# A nanobody against an Actinomycetaceae flavodoxin-like protein

The surface this nanobody covered was built from a helix, the strand beside it and the surrounding loops, and it mixed small nonpolar side chains with charged ones. It belonged to a flavodoxin-like domain-containing protein from Actinomycetaceae. All structures and binding outcomes here came from computational prediction, not measurement.

The target sequence: MTARTEKRPRRAKSAFTIRGRDGHNRRARLTDKENTMRALIVVESAFGNTASIAEAIASALTEKGAEANVAPADRAPSDPRGYGLVLVGAPTHNRGLPTPSTRRTARKKGAAVPDAGVLEWIAGLDPEALATSRVLAFDTVIKRHSVMAGSAAKSAVRKLGRRGVPAECGESFLIASGAQALKPGEMERAAEWAATLI

The starting nanobody: QVQLQESGGGLVQAGDSLRLSCTTSGSTFGILSTGWFRQAPGEEREFGASININGYTNYADSVKGRFTISRDNAKNTVYLQMNSLKAEDTAVYYCAAREWRGYGTIEAYDYWGQGTQVTVSS

Predicted complex (target, then binder):
């Protein structure tokens, strides 16, 4: 097949269509997509750890039959209408969501983090688009928090609430050291948590 | 820019094993996952297996228990060990990589190799 060169996706082809969910007969299931739970995972990540959690969540939701889309927070839709489940994830910076200042600090340590993230996404979204959605927040943390410590997920829930969007505070996932890796078992715990949501 | 090169494909008999290799070169910063997809003649490309920067693995149901994905960071190489091969495993196998800033489903990968043919005869 000489015309198959179109199968080499470029960076901009995030809309690449791969039908891997229905392993038996993918052709017979295309019309059922309109009845499928659609989940959006809006994620900010500085060193990849929060993105790894988002991937584990998306994989678990997909395994349970959902269509799970992961969107970097700086490219996430401001009108996420049509998603029954919306998850919002960020690393915890200074007991809250990343800010322009904390992102700048992370970049000095080698992070690849854009100028905008979850904080800005919450500020710019259309709250009515989430009126029929279940919204939850999750985060990554370097240190165990106390009951008095804040987290990115708690901050996200509070800020969503100020925009008129009720949200649930989900799980916090531990980072073993700096920007290195999640503690063993955290990816599995994320998948297990996600499976309980649908 | 990321380049992926597959190797290890070939012709084998049903029941045999085969190991595929995917070597990554170029700028690998920002890669979240590397994985294998496959495409049989006349079929759509389908997900097979992936391994995440934290070592988390995913497998399609059709290959669970028979295929194992692994990574050697020193060689920038991801392996797919394929055991108990069946005729229906015949396909072109593509290595692919996903950025953590990628958008879409977990099967929306950003970089692709040219593919390596695996043929399983009965």
């Amino acid at each position: 097949m000489t015309a198959r060169t179109e199968k080499r996706p470029r960076r901009a082809k995030s809309a690449f269509t791969i039908r891997g969910r229905d392993g038996h007969n993918r052709r017979a299931r295309l019309t059922d997509k309109e009845n499928t739970m659609r989940a959006l995972i809006v994620v900010e990540s500085a060193f990849g750890n929060t993105a790894s959690i988002a991937e584990a969540i998306a994989s678990a939701l997909t395994e349970k039959g959902a269509e799970a889309n992961v969107a970097p927070a700086d490219r996430a839709p401001s009108d996420p209408r049509g998603y029954g489940l919306v998850l919002v994830g960020a690393p915890t910076h200074n007991r809250g969501l990343p800010t322009p200042s904390t992102r700048r600090t992370a970049r000095k340590k080698g992070a690849a983090v854009p100028d905008a993230g979850v904080l800005e996404w919450i500020a710019g979204l259309d709250p009515e688009a989430l009126a029929t959605s279940r919204v939850l927040a999750f985060d990554t943390v370097i240190k165990r928090h106390s009951v008095m410590a804040g987290s990115a997920a708690k901050s996200a829930v509070r800020k969503l609430g100020r925009r008129g969007v009720p949200a649930e505070c989900g799980e916090s996932f531990l980072i073993a050291s700096g920007a290195q890796a999640l503690k063993p078992g955290e990816m599995e715990r994320a998948a297990e948590w996600a499976a309980t949501l649908i | 820019q990321v380049q992926l090169q597959e190797s290890g494909g070939g012709l084998v008999q049903a029941g045999d094993s085969l190991r595929l290799s995917c070597t990554t070169s170029g700028s690998t910063f920002g890669i979240l996952s590397t994985g294998w997809f496959r495409q049989a003649p006349g079929e759509e490309r389908e997900f097979g297996a992936s391994i995440n920067i934290n070592g988390y693995t995913n497998y399609a149901d059709s290959v669970k228990g028979r295929f194992t994905i692994s990574r050697d960071n020193a060689k920038n190489t991801v392996y797919l060990q394929m055991n108990s091969l069946k005729a229906e495993d015949t396909a072109v196998y593509y290595c692919a990589a996903r950025e953590w800033r990628g958008y879409g489903t977990i099967e929306a990968y950003d970089y692709w190799g040219q593919g390596t043919q695996v043929t399983v005869s009965s």

Numbering runs sequentially along each chain, without an antibody scheme. At the start, the binder's CDR1 and CDR2 loops lay mainly against the helix carrying the target's Ser52, Glu55 and Ser59, while CDR3 reached across to the target's Val70 and Arg75. Each trial was compared with the parent, meaning the leading design at that point.

## Glu99 to Asp

Replacing Glu99 with Asp in CDR3 was predicted to be strongly damaging. Neither residue held a steady contact with the target, yet the binder adopted a different pose. The shorter side chain may have disturbed the loop's own shape, though the contacts offered no explanation.

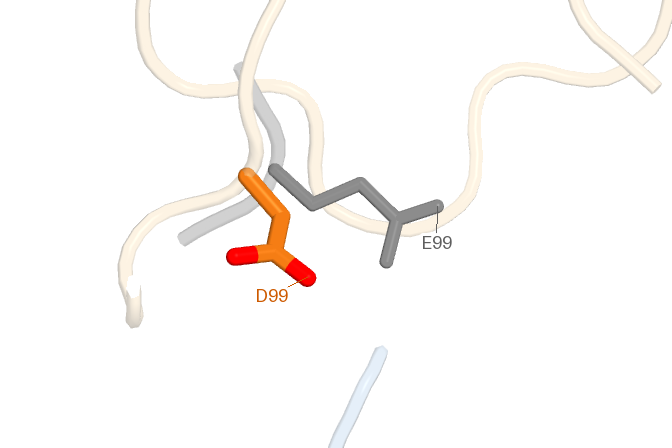
Glu99 to Asp, with no target residue near enough to draw; close-ups show old side chains in gray, new ones in orange and target residues in blue. In every panel, a dashed line is a polar contact in that particular model; the text follows the consensus of the predictions, so the two can differ.

## Glu99 to Asp, Trp100 to Met, Glu107 to Phe

Combining Glu99 to Asp, Trp100 to Met and Glu107 to Phe was expected to hurt badly, and left no reliable pose. Trp100 had rested against the target's Phe47, Gly48 and Ala51, while Glu107 had no steady partner. Because Asp99 was damaging alone, the other replacements could not be judged.

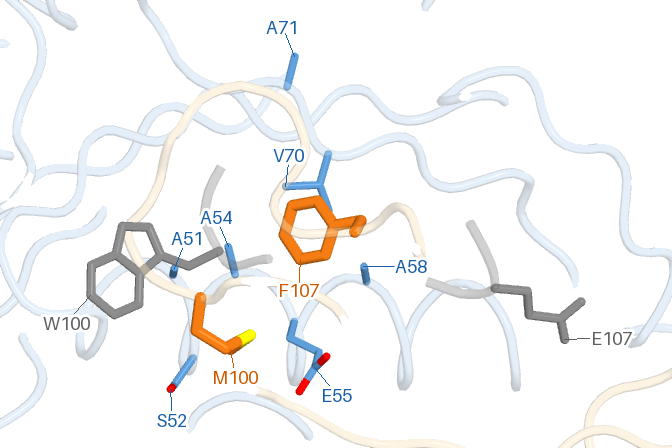
Trp100 to Met and Glu107 to Phe, overlaid on the parent's pose near the target's Ala51, Glu55 and Val70.

## Phe29 to Thr, Asn54 to Gln, Gly104 to Ser

For Phe29 to Thr, Asn54 to Gln and Gly104 to Ser, the predicted effect was sharply negative. The binder could no longer be placed with confidence. Phe29 had touched the target's Ala112, Asn54 had hydrogen-bonded to its Ser52 and Leu182 backbone, and Gly104 had paired backbone to backbone with its Val70. A longer amide or an added side chain could spoil such close geometry.

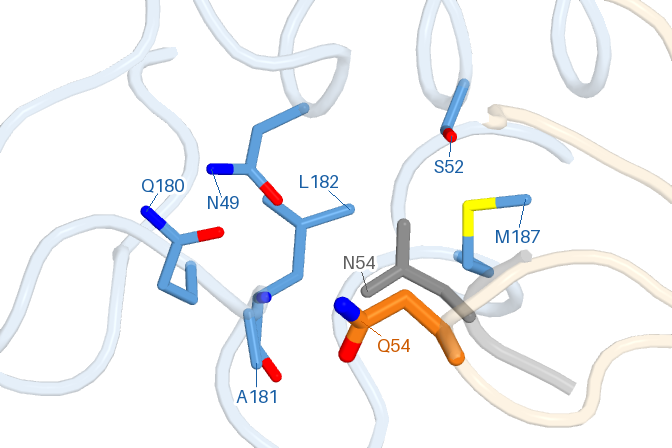
Asn54 to Gln beside the target's Asn49, Ser52 and Leu182.

## Arg101 to Glu

Arg101 to Glu, a charge reversal in CDR3, was computed to be highly unfavorable, with no dependable pose. The arginine had formed a salt bridge with the target's Asp74, leaned on its Pro114 and bonded through the backbone to its Arg75. Facing Asp74 with another acid probably turned attraction into repulsion.

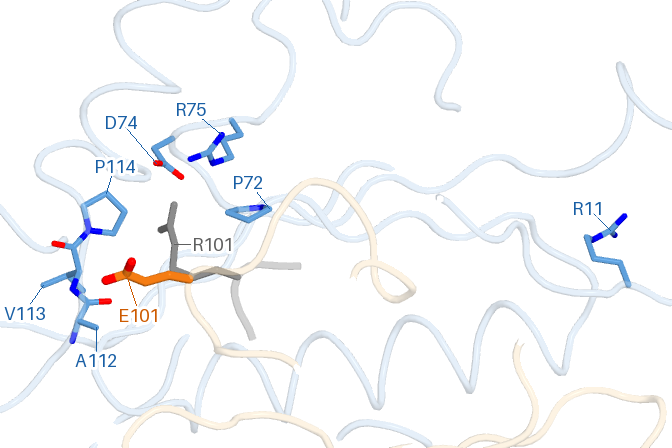
Arg101 to Glu near the target's Asp74, Arg75 and Pro114.

## Arg101 to Lys, Tyr103 to Phe, Ile106 to Val

Arg101 to Lys, Tyr103 to Phe and Ile106 to Val were together predicted to be severely deleterious. Lys101 kept the backbone bond but lost the target's Asp74 and Pro114, so positive charge alone did not preserve the bridge. Phe103 retained the target's Arg75 but left its Ala71 and Pro72, and Val106 withdrew from its Ala58 and Ser59.

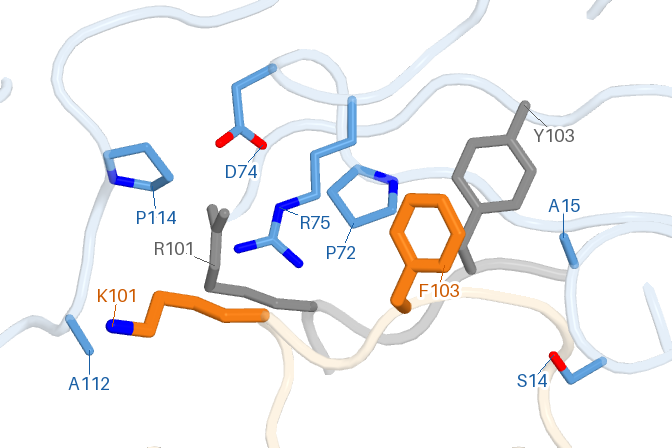
Tyr103 to Phe and Arg101 to Lys around the target's Pro72, Asp74 and Arg75.

## Phe29 to Met, Ile106 to Ala, Asp110 to Glu

The trial of Phe29 to Met, Ile106 to Ala and Asp110 to Glu came out strongly unfavorable in the computation. Met29 found the target's Phe47, Gly110 and Gln180, and Glu110 bridged to its Arg8. However, Ala106 lost its hold on the helix, and Trp100 slipped off the target's Phe47 and Gly48. Those packing losses may have outweighed the gains.

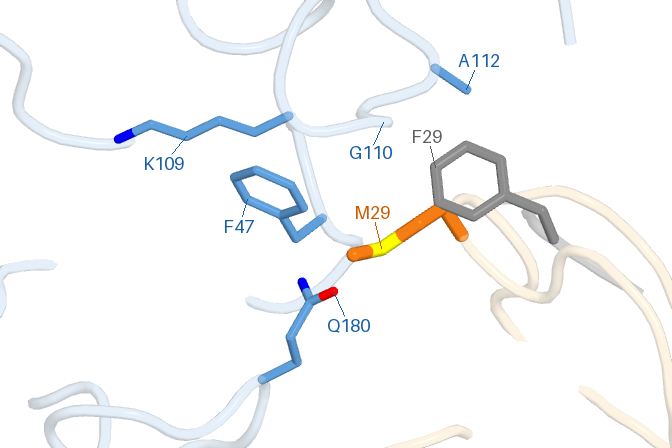
Phe29 to Met near the target's Phe47, Gly110 and Gln180.

## Tyr56 to Phe, Gly104 to Glu, Thr105 to Ile

Tyr56 to Phe, Gly104 to Glu and Thr105 to Ile were expected to hurt greatly, and the pose became uncertain. Tyr56 had lain against the target's Ala56 and Met187, while Thr105 only grazed its Ala68 and Asn69. Crowding the backbone pairing at Gly104 was a plausible cause, but was not isolated.

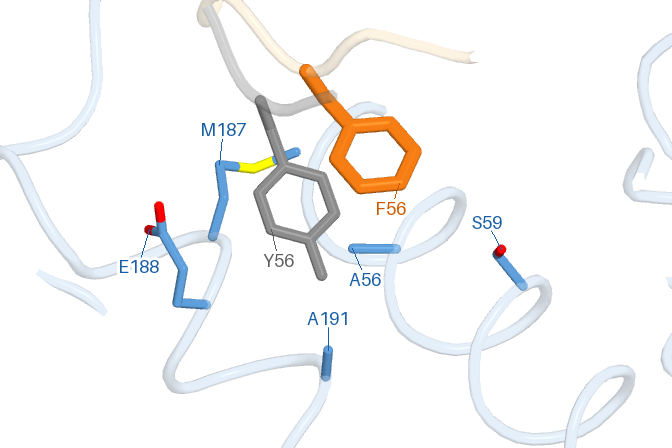
Tyr56 to Phe beside the target's Ala56, Ser59 and Met187.

## Tyr109 to Phe

Tyr109 to Phe, which removed a hydroxyl in CDR3, was predicted to be advantageous. Neither ring steadily touched the target. The pose shifted and the binder's Asn52 lost its hydrogen bond to the target's Ser52, so the contacts did not explain the gain. This variant became the parent.

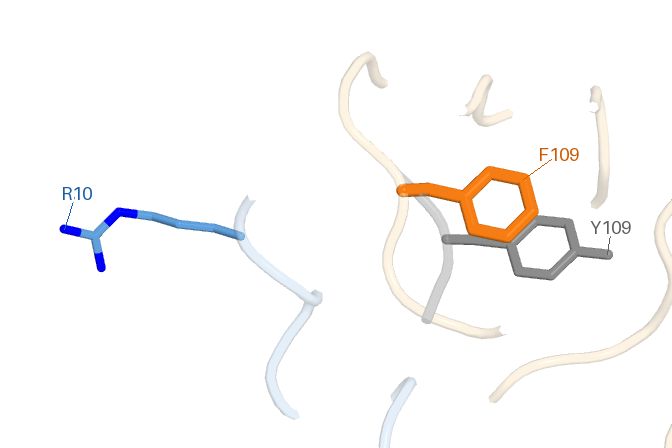
Tyr109 to Phe near the target's Arg10.

## Ala108 to Thr

Next door, Ala108 to Thr was predicted to be neutral. Neither side chain engaged the target steadily, which suggested room to spare. The parent was retained.

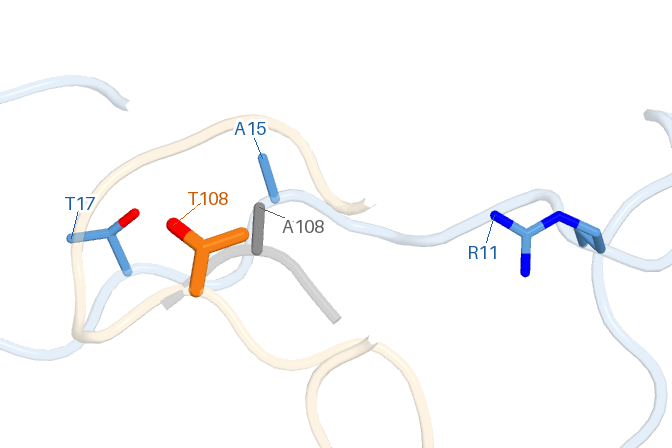
Ala108 to Thr near the target's Arg11, Ala15 and Thr17.

## Phe29 to Gly, Leu32 to Phe, Phe109 to Tyr

With Phe29 to Gly, Leu32 to Phe and Phe109 to Tyr, the predicted effect was heavily negative. Gly29 gave up the target's Ala111 and Ala112. Phe32 kept the target's Ala51 and Ser52 but traded its Glu55 for Gly48, and neighboring Ser33 lost its hydrogen bond to that glutamate. The bulkier ring may have displaced CDR1, although the trial also undid the earlier gain at position 109.

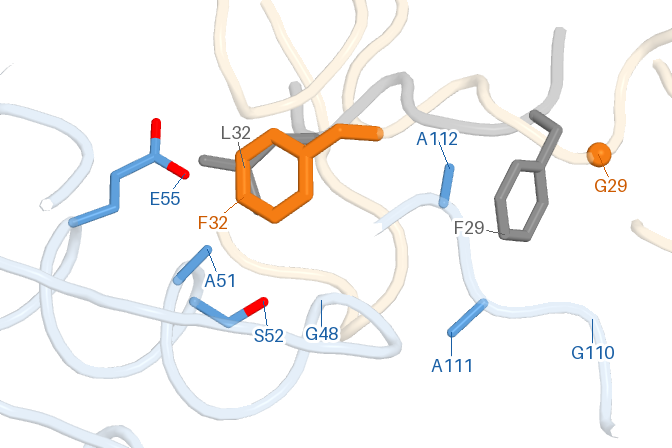
Leu32 to Phe and Phe29 to Gly near the target's Ala51, Glu55 and Ala112.

## Ser33 to Ile, Asn52 to Gly, Asn58 to Val

Ser33 to Ile, Asn52 to Gly and Asn58 to Val were computed to be very unfavorable, yielding no trustworthy pose. Ser33 and Asn52 had hydrogen-bonded to the target's Glu55, and Asn58 to its Ser59. None of the new side chains could do so, probably leaving the acid short of partners.

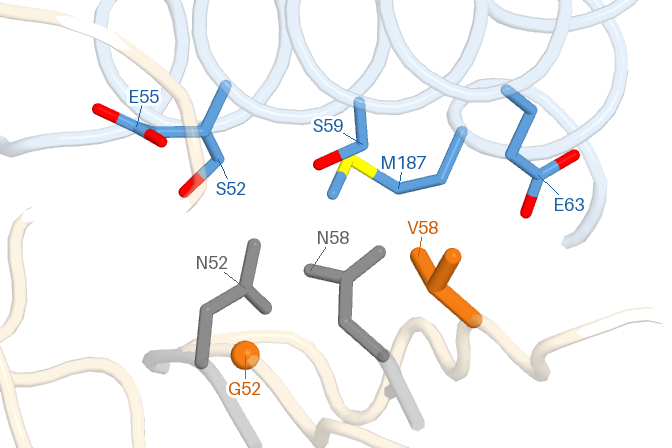
Asn58 to Val and Asn52 to Gly beside the target's Ser52, Glu55 and Ser59.

## Ala108 to Asp

Ala108 to Asp was predicted to be tolerated, without gain. The acid found no steady partner, even with the target's Arg11 nearby, and the parent stayed.

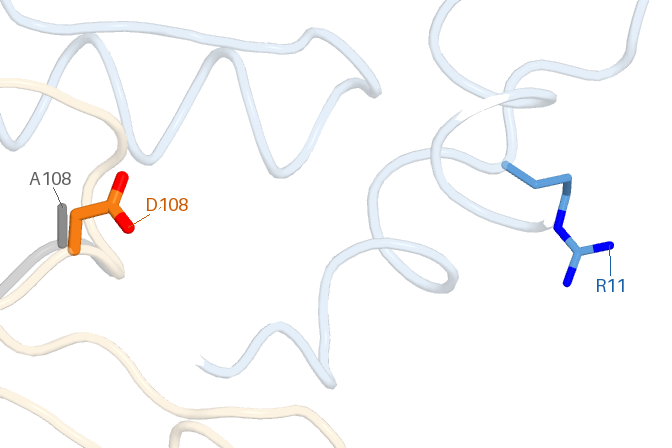
Ala108 to Asp near the target's Arg11.

## Asn58 to Arg, Glu107 to Phe, Ala108 to Asp

Together, Asn58 to Arg, Glu107 to Phe and Ala108 to Asp were predicted to be beneficial. Arg58 exchanged the hydrogen bond to the target's Ser59 for a salt bridge with its Glu55, which the binder's Arg98 now also reached. Phe107 settled against the target's Phe16, adding aromatic contact where the glutamate had made none. Asp108 only brushed the target's Arg8, Pro9 and Arg11 and had been neutral alone, so the other replacements were likelier contributors. All three were carried into the new parent.

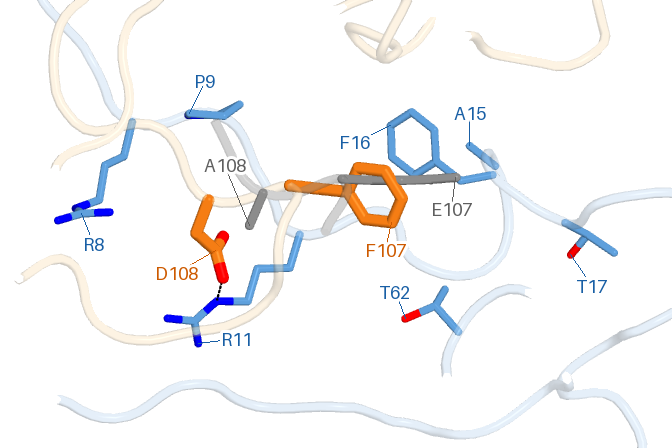
Glu107 to Phe and Ala108 to Asp near the target's Arg8, Arg11 and Phe16.

## Phe29 to Ser

Phe29 to Ser in CDR1 was expected neither to help nor to hurt. Contact with the target's Ala111 and Ala112 disappeared, suggesting that this patch contributed little and that earlier losses involving position 29 may have arisen elsewhere. The parent kept Phe29.

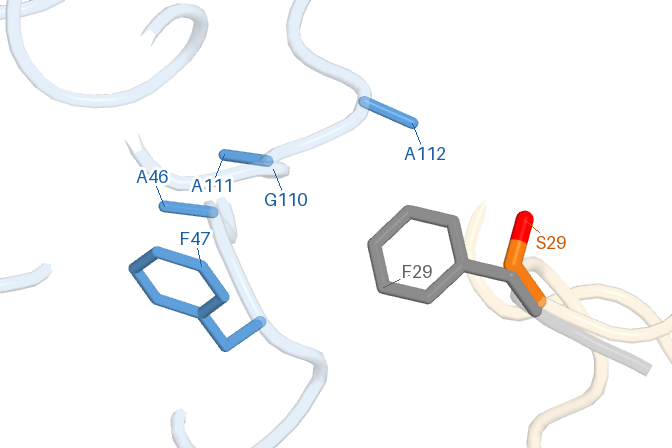
Phe29 to Ser beside the target's Phe47, Ala111 and Ala112.

## Gly30 to Ser, Glu99 to Asp, Trp100 to Ile

Gly30 to Ser, Glu99 to Asp and Trp100 to Ile were predicted to be deeply damaging. Ile100 left the target's Phe47 and Gly48, lying instead along its Ala51, Ser52 and Glu55, and CDR1 lost packing. Ser30 and Asp99 made no steady contact. Asp99 again obscured the cost of losing the tryptophan.

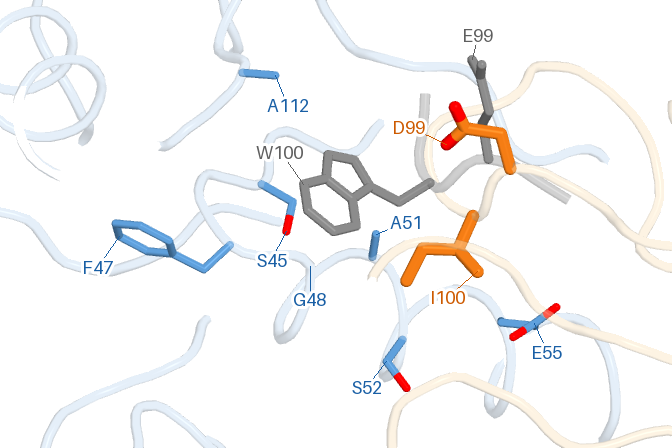
Trp100 to Ile and Glu99 to Asp near the target's Phe47, Ala51 and Glu55.

## Ser33 to Asn, Asn52 to Leu, Arg98 to Ile

The predicted effect of Ser33 to Asn, Asn52 to Leu and Arg98 to Ile was strongly negative, and no convincing pose emerged. Each original side chain had engaged the target's Glu55. Leucine and isoleucine cannot satisfy a carboxylate, so burying that charge probably became costly.

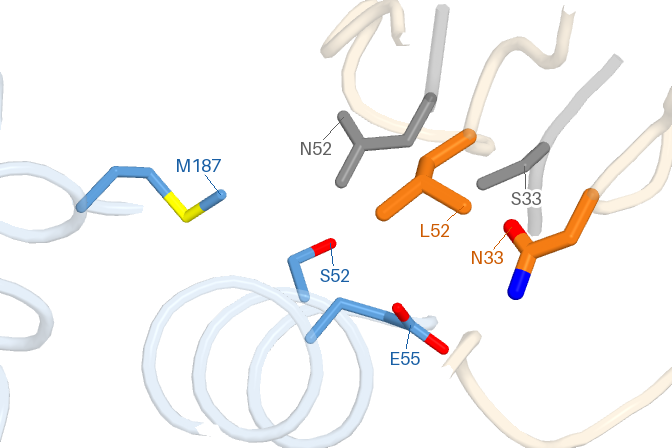
Asn52 to Leu and Ser33 to Asn around the target's Ser52, Glu55 and Met187.

## Tyr103 to Phe

Alone, Tyr103 to Phe was predicted to be neutral. The ring still lay against the target's Ala71, Pro72 and Arg75, so the hydroxyl seemed dispensable. This cast suspicion on Lys101 or Val106 in the earlier combination, though that had a different parent. Tyr103 was kept.

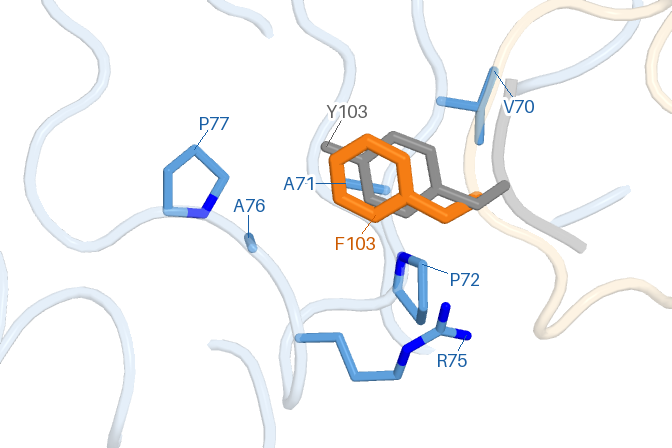
Tyr103 to Phe against the target's Ala71, Pro72 and Arg75.

## Ile53 to Val

Ile53 to Val in CDR2 was predicted to be tolerated, with no net change. Valine left the target's Gly48 and only skimmed its Ser52. Arg58 lost its salt bridge, perhaps offset by new packing from the binder's Asn52, Tyr56 and Trp100. The parent stood.

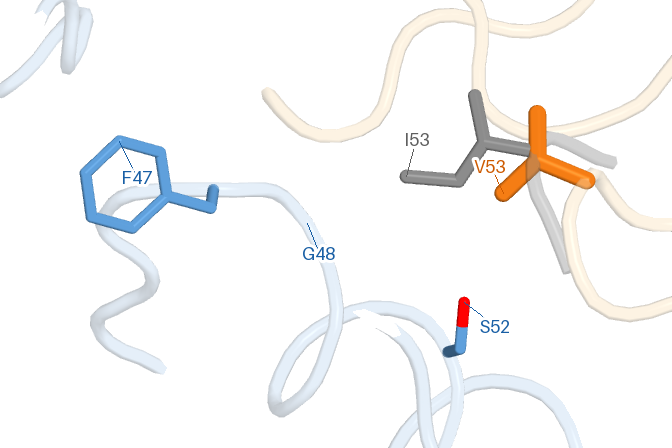
Ile53 to Val near the target's Phe47, Gly48 and Ser52.

## What this target wants from a binder

The best design carried Asn58 to Arg, Glu107 to Phe, Ala108 to Asp and Tyr109 to Phe. It was predicted to improve on the start, with a confidently modelled interface.

Its sequence: QVQLQESGGGLVQAGDSLRLSCTTSGSTFGILSTGWFRQAPGEEREFGASININGYTRYADSVKGRFTISRDNAKNTVYLQMNSLKAEDTAVYYCAAREWRGYGTIFDFDYWGQGTQVTVSS

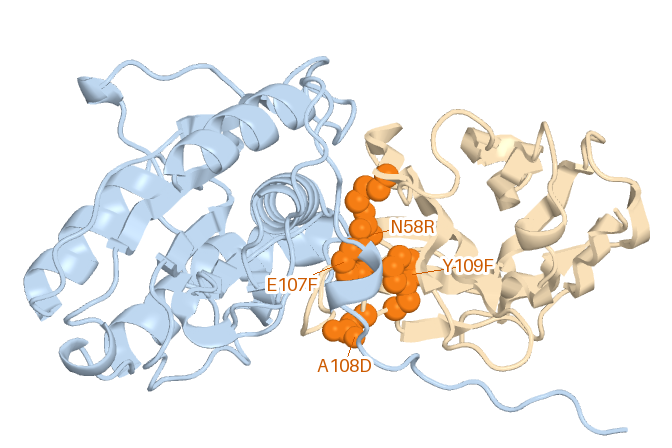
The final complex, with the target pale blue, the binder pale orange and side chains that differ from the start as orange spheres.

The predictions favored surrounding the target's Glu55 with hydrogen-bond donors and positive charge, supplied by Ser33, Asn52, Arg58 and Arg98. They also favored Arg101 opposite the target's Asp74, an aromatic ring at binder position 103, and Phe109 despite its lack of direct contact.

Support for other binder positions came only from combined replacements. It pointed to a compact amide at 54, glycine at 104 for backbone pairing, and substantial nonpolar side chains at Leu32, Trp100, Ile106 and Phe107, the last against the target's Phe16. Binder positions 29, 53 and 108 appeared more forgiving.

The predictions argued against an acid at binder position 101, nonpolar replacements for the partners of the target's Glu55, and shortening Glu99, which mattered even without steadily touching the target.